# Mutating a nanobody against a CRM domain protein

The target was a CRM domain-containing protein from Myxococcia, possibly a single domain of a longer chain. The nanobody's site combined a helical surface near the N-terminus with a loop near the C-terminus.

Target sequence: MPLTGKQRRHLRALGHHLEPVVIVGQSGVTEGVIAAVEQALQDHELIKVKINEGPETRQEASARIAEGTGAEQAQLLGRTALYFKKRKEKSKFEKF

Starting nanobody (VHH) sequence: EVQLVESGGGLVQAGGSLRLSCVASGIMTDDMVLAWYRQPPGNERDWVATIFYDYLHYADSVKGRFTVSRDNAKNTLYLQMNSLEPEDTATYYCWDGDEDIWGQGTLVTVSS

All structures and binding effects here were computed, and none was measured. Numbering is sequential along each chain and follows no antibody scheme.

In the starting model, the binder's CDR1 and CDR3 met the target helix around H10 and A13, while CDR2 reached from the helix across to the loop. The binder's framework residues Y37 and W47 rested against target H16 and H17, respectively. Each mutant was made from, and compared with, the best design so far, called the baseline.

## 1. T50->I

The T50->I mutant showed poorer predicted binding. In CDR2, threonine had only grazed target L14, whereas isoleucine settled against it. Binder D54 also gained a salt bridge with target K95, and binder H57 a hydrogen bond to target H17. These added contacts did not explain the loss, and the starting design remained the baseline.

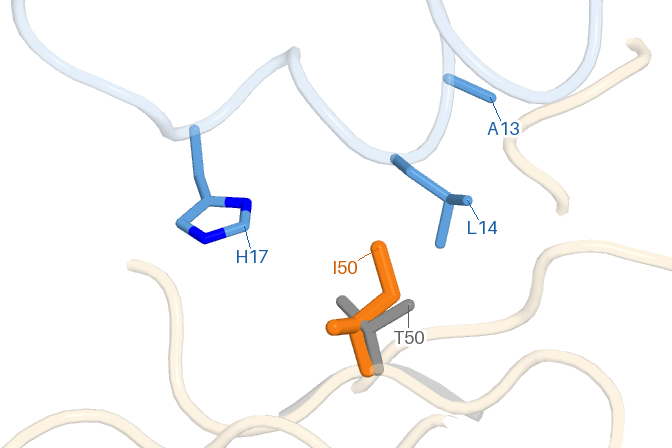
T50->I beside target A13, L14 and H17, with the old side chain in gray, the new one in orange and target residues in blue. These views use one predicted model apiece and draw its polar contacts as dashes; the description keeps to bonds found in a majority of the models.

## 2. D98->L

With D98->L installed, the nanobody was predicted to be a superior binder. The CDR3 aspartate had hydrogen-bonded to target H10. Leucine lay against both R9 and H10, and its backbone hydrogen-bonded to R9, although binder V33 lost its contact with H10. An arginine's methylenes and a histidine's ring face offer nonpolar surface, which probably suited leucine. This mutant became the baseline.

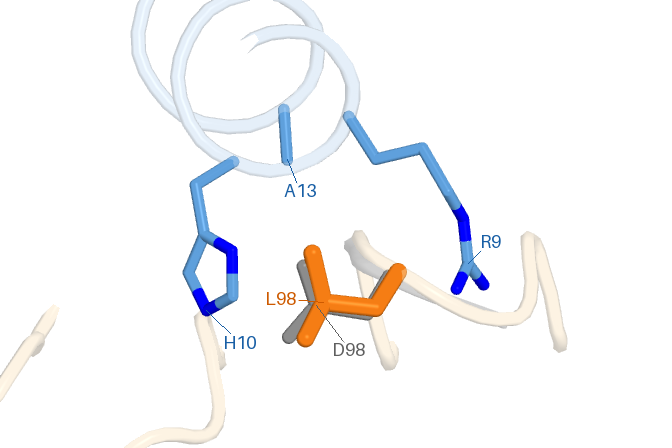
D98->L with target R9, H10 and A13.

## 3. V33->K

For V33->K, binding was expected to be far weaker than the baseline's. The CDR1 valine had nestled against target A13 and L14, and the mutant could not be placed reliably on the target. A long, charged side chain presumably fitted badly into that close, nonpolar spot. Valine stayed.

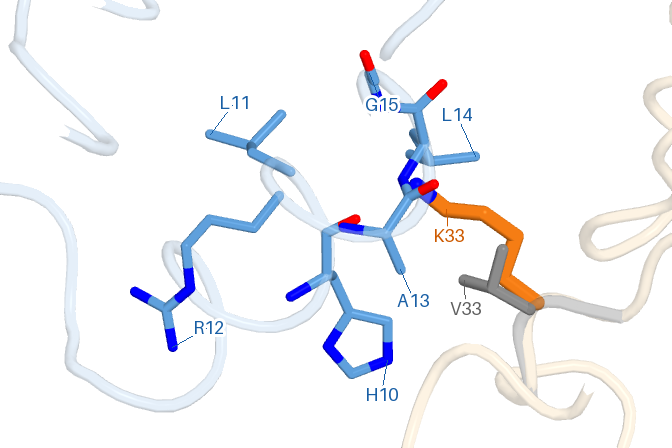
V33->K laid onto the earlier design's pose, with target H10 through G15.

## 4. F52->Y + Y55->K

The modelled complex bearing F52->Y + Y55->K was likely looser than the baseline's. In CDR2, Y52 kept phenylalanine's contacts with target H10, L14, K95 and F96. Binder Y55 had leaned on target K92, but lysine only brushed K92 and E94. The cost could have come from positive charge near a lysine-rich loop or a hydroxyl in a hydrophobic patch. The two were not separated, and neither mutation was kept.

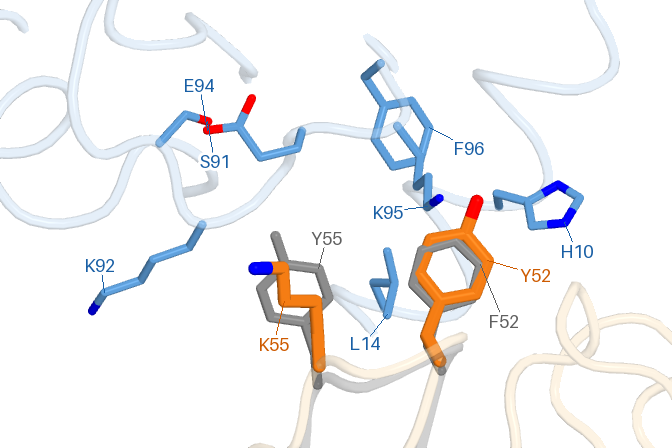
F52->Y + Y55->K among target H10, L14, K92, E94, K95 and F96.

## 5. L98->I

Predicted affinity for L98->I was essentially unaltered. Isoleucine stayed against target H10 but gave up leucine's packing and backbone hydrogen bond with R9. Binder E99 also lost its salt bridge to target R9, while binder V33 regained contact with H10. This suggested that an aliphatic group against the histidine mattered more than the exact contacts with the arginine. The baseline kept leucine.

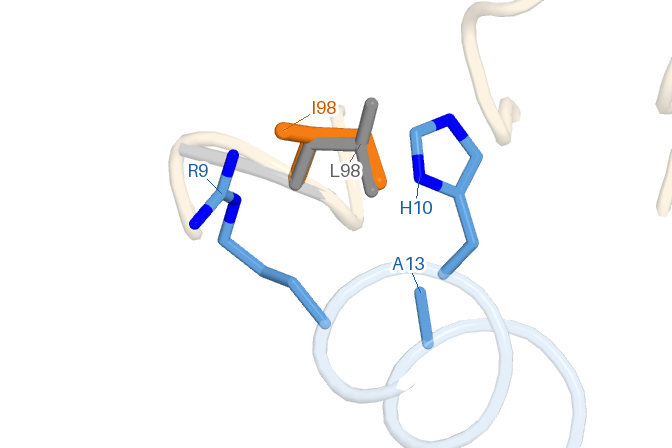
L98->I next to target R9, H10 and A13.

## 6. F52->V

The F52->V mutant showed much poorer computed binding. Phenylalanine had spanned target H10 and L14 on the helix and K95 and F96 in the loop, whereas valine scarcely reached L14. New contacts from binder V33 to target H10 and binder Y55 to target K95 did not compensate. Bridging the two parts of the site apparently took a large side chain, and F52 was retained.

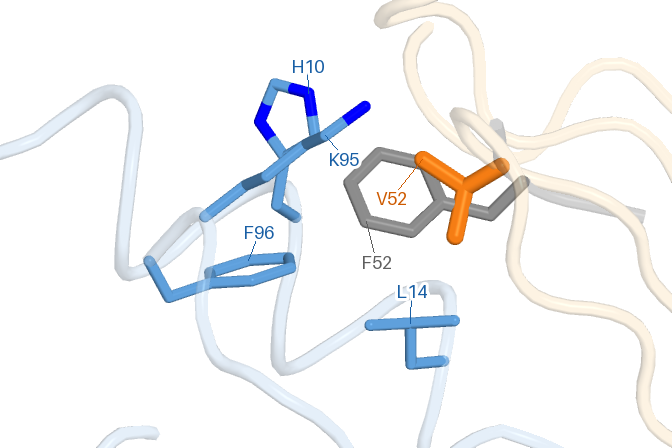
F52->V with target H10, L14, K95 and F96.

## 7. D54->E + H57->E

Carrying D54->E + H57->E, the nanobody came out as a better binder in the prediction. Neither original CDR2 residue had held a consistent target contact. Now binder E57 formed a salt bridge with target K92, while binder E54 just skimmed target K95. Acidic side chains plausibly complemented this basic loop, though neither mutation was tested alone. Both entered the baseline.

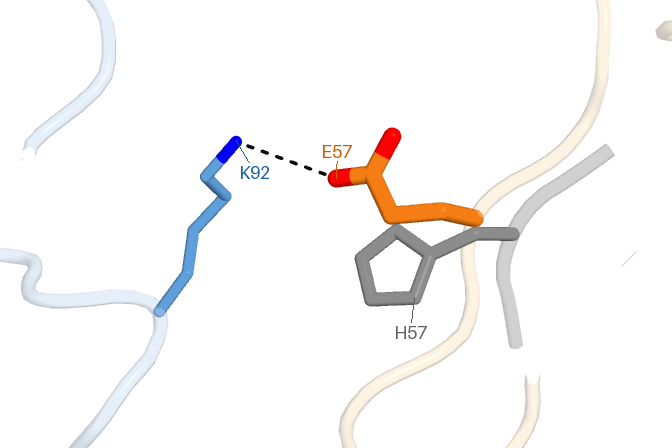
H57->E and target K92.

## 8. W95->I

For W95->I, the expectation was much weaker binding than the baseline's. The CDR3 tryptophan had covered target A13 and H16, but isoleucine made no lasting contact. The broad indole probably supplied reach and surface that a smaller hydrophobe could not. A new salt bridge from binder E54 to target K95 did not offset the loss, and tryptophan stayed.

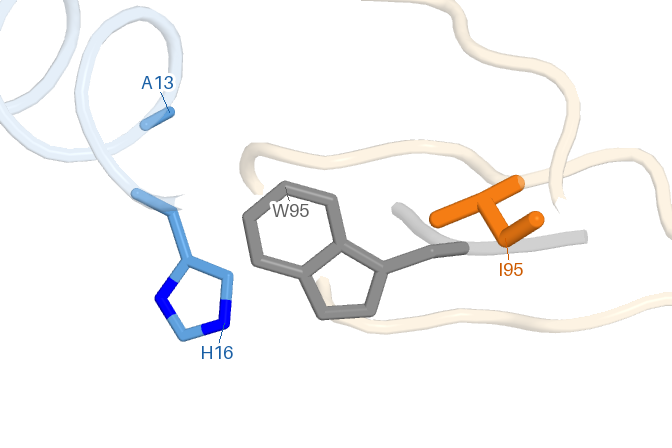
W95->I beside target A13 and H16.

## 9. V33->Q

The complex formed with V33->Q was predicted to be far looser than the baseline's. Valine had touched target H10, A13 and L14 in this baseline. Glutamine still met A13 and L14, and hydrogen-bonded to the H10 side chain and the backbones of H10 and L14. Binder E54 also gained contacts with target K92 and E94. The contacts alone did not account for the result, but burying a larger, polar group may have cost more than its hydrogen bonds repaid. The mutation was dropped.

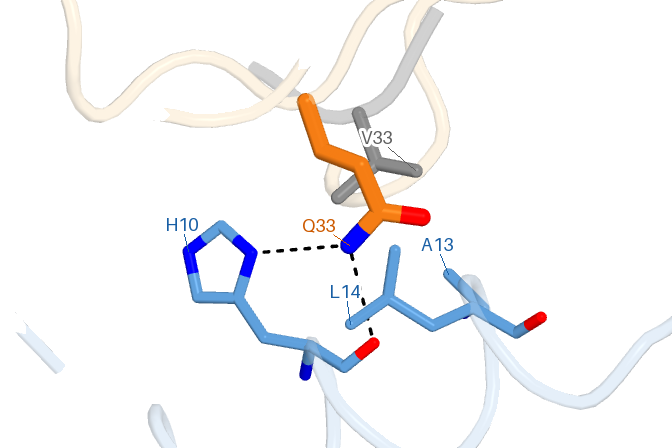
V33->Q with target H10, A13 and L14.

## 10. G97->L

Computed affinity for G97->L was severely compromised. The CDR3 glycine had lain at the edge of contact with target A13. Leucine pressed against that alanine, and binder W95 lost its hold there, although binder E54 gained a salt bridge with target K95. The added bulk may have crowded the tryptophan, or the loop may have needed glycine's backbone freedom. Glycine was kept.

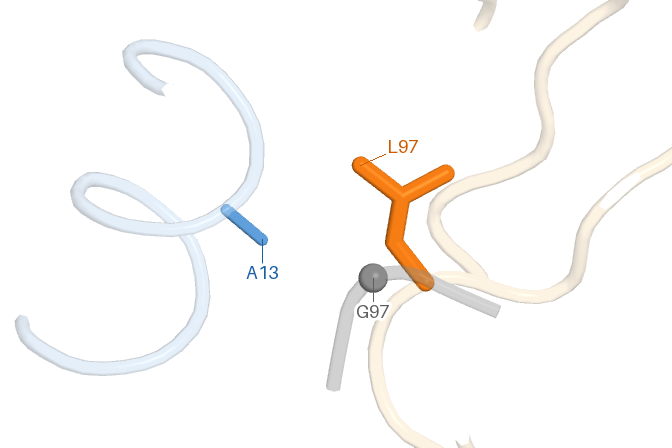
G97->L next to target A13.

## 11. Y55->M

The Y55->M mutant showed better predicted binding. Methionine in CDR2 met the same target residues as tyrosine had, L14, K92 and F93, so the contacts offered no clear explanation. Its flexible, nonpolar chain may have fitted that surface more closely than a rigid ring. M55 joined E54, E57 and L98 in the baseline.

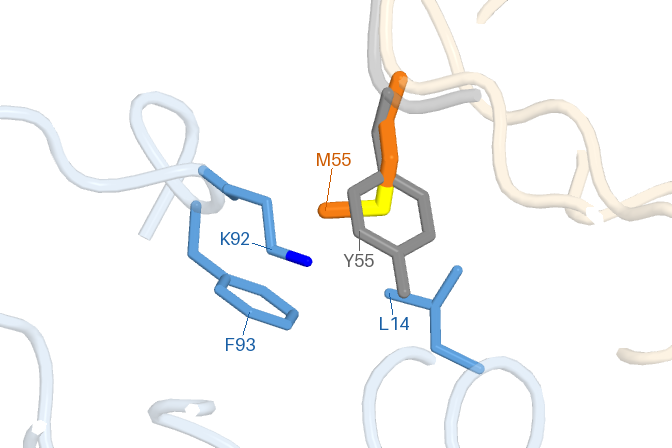
Y55->M among target L14, K92 and F93.

## 12. D31->L + L98->Q

With D31->L + L98->Q in place, the nanobody was modelled as a far inferior binder. In CDR1, L31 kept its backbone hydrogen bond to target H10 but lost aspartate's side-chain bond to H10 and salt bridge with K6. Binder Q98 touched and hydrogen-bonded to target H10 but let go of R9, and binder F52 lost target K95. Removing a charge pair and making a nonpolar contact polar could both have hurt. The pair was discarded.

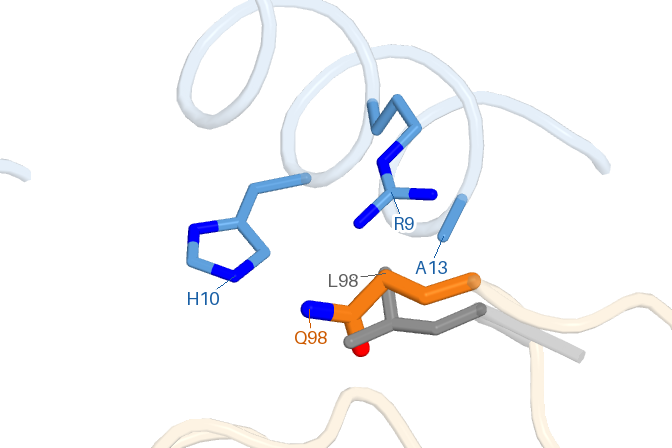
L98->Q with target R9, H10 and A13.

## 13. L98->S

For L98->S, binding was expected to be weaker than the baseline's. Where leucine had lain across target R9 and H10, serine made only glancing contact with them and A13. Binder D31 lost its side-chain hydrogen bond to target H10, and binder F52 its contact with target K95. Serine was probably too small and polar to cover this part of the helix, and leucine remained.

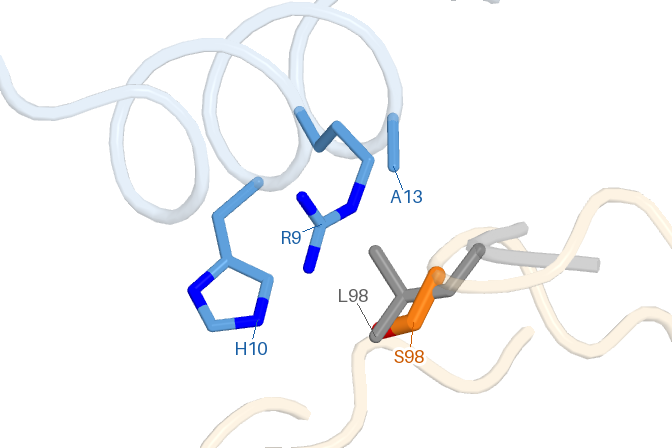
L98->S beside target R9, H10 and A13.

## 14. T29->D

The modelled complex bearing T29->D was likely about as tight as the baseline's. Neither threonine nor aspartate at this CDR1 position engaged the target steadily, so the added charge apparently had no partner within reach. The baseline was unchanged.

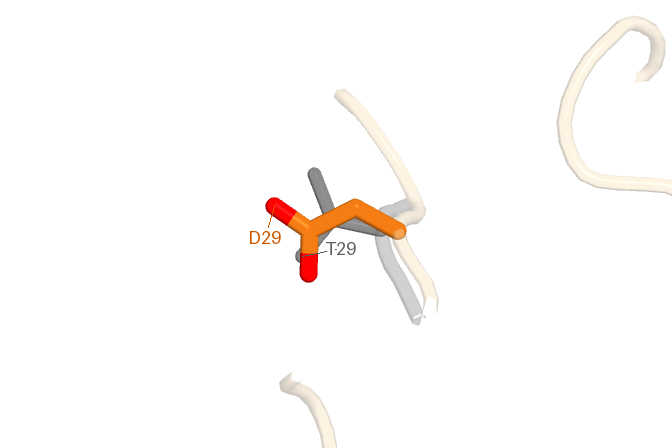
T29->D, with no target residue near enough to be drawn.

## 15. V33->T + L98->K

Predicted affinity for V33->T + L98->K was badly compromised. Binder V33 had sat against target A13 and L14, and binder L98 against target R9 and H10, but the mutant gave no trustworthy bound arrangement. Threonine would bring a hydroxyl to a nonpolar patch, and lysine a positive charge close to the arginine. Either or both could have been responsible, and neither was kept.

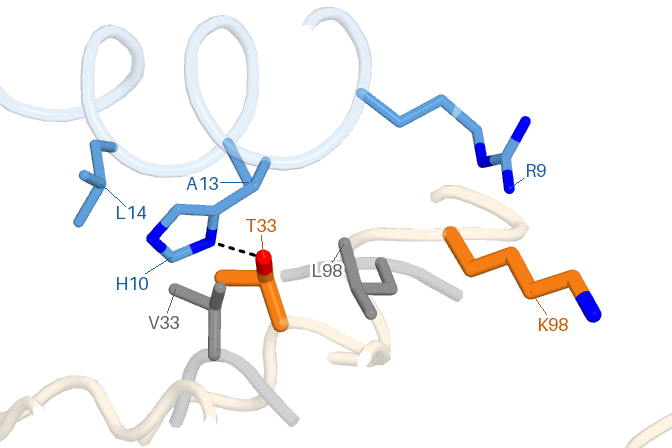
V33->T + L98->K with target R9, H10, A13 and L14.

## 16. Y53->F + L98->I

With Y53->F + L98->I installed, the nanobody was predicted to be a roughly equivalent binder. In CDR2, F53 rested on target K95 as tyrosine had, suggesting that the hydroxyl mattered little. Binder I98 again kept target H10 and released R9. Binder D31 lost its side-chain bond to target H10, and binder M55 its contact with target L14, at no evident net cost. The baseline stood.

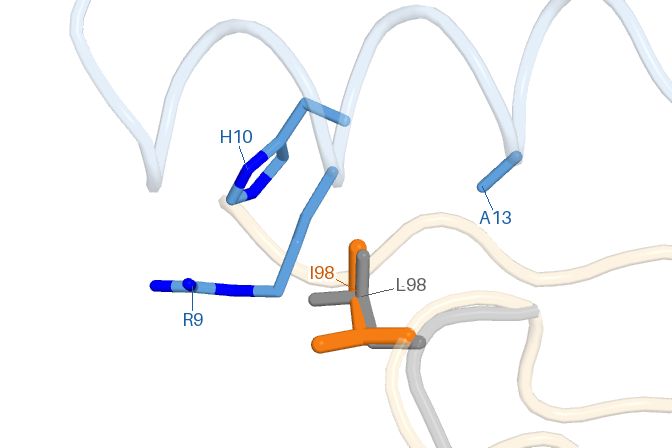
L98->I alongside target R9, H10 and A13.

## The best design and what the target favored

The best design was mutant 11, carrying D54->E + Y55->M + H57->E + D98->L relative to the start. It was predicted to bind far better than the starting nanobody, and its interface was modelled with confidence.

Final sequence: EVQLVESGGGLVQAGGSLRLSCVASGIMTDDMVLAWYRQPPGNERDWVATIFYEMLEYADSVKGRFTVSRDNAKNTLYLQMNSLEPEDTATYYCWDGLEDIWGQGTLVTVSS

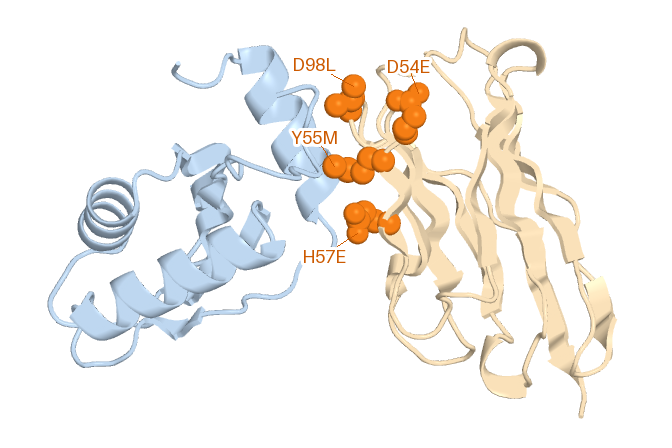
The whole final complex, with the target in pale blue, the binder in pale orange and side chains that differ from the start as orange spheres.

The predictions favored a closely fitted hydrophobic core. On the binder, that meant small, nonpolar V33 against target A13 and L14, aromatic F52 between helix and loop, and broad W95 over target A13 and H16, with G97 leaving it room. Binder position 98 did best with leucine or isoleucine against target H10, and position 55 preferred methionine to tyrosine.

Around that core, the favored design paired acids with the target's basic residues: binder D31 with target K6, E57 with K92, and E99 with R9, though the worth of each pair was not isolated. The predictions argued against longer polar or charged side chains at binder position 33, trading the rings at 52 or 95 for smaller aliphatic groups, adding bulk at 50 or 97, and placing a small polar or acidic residue at 98.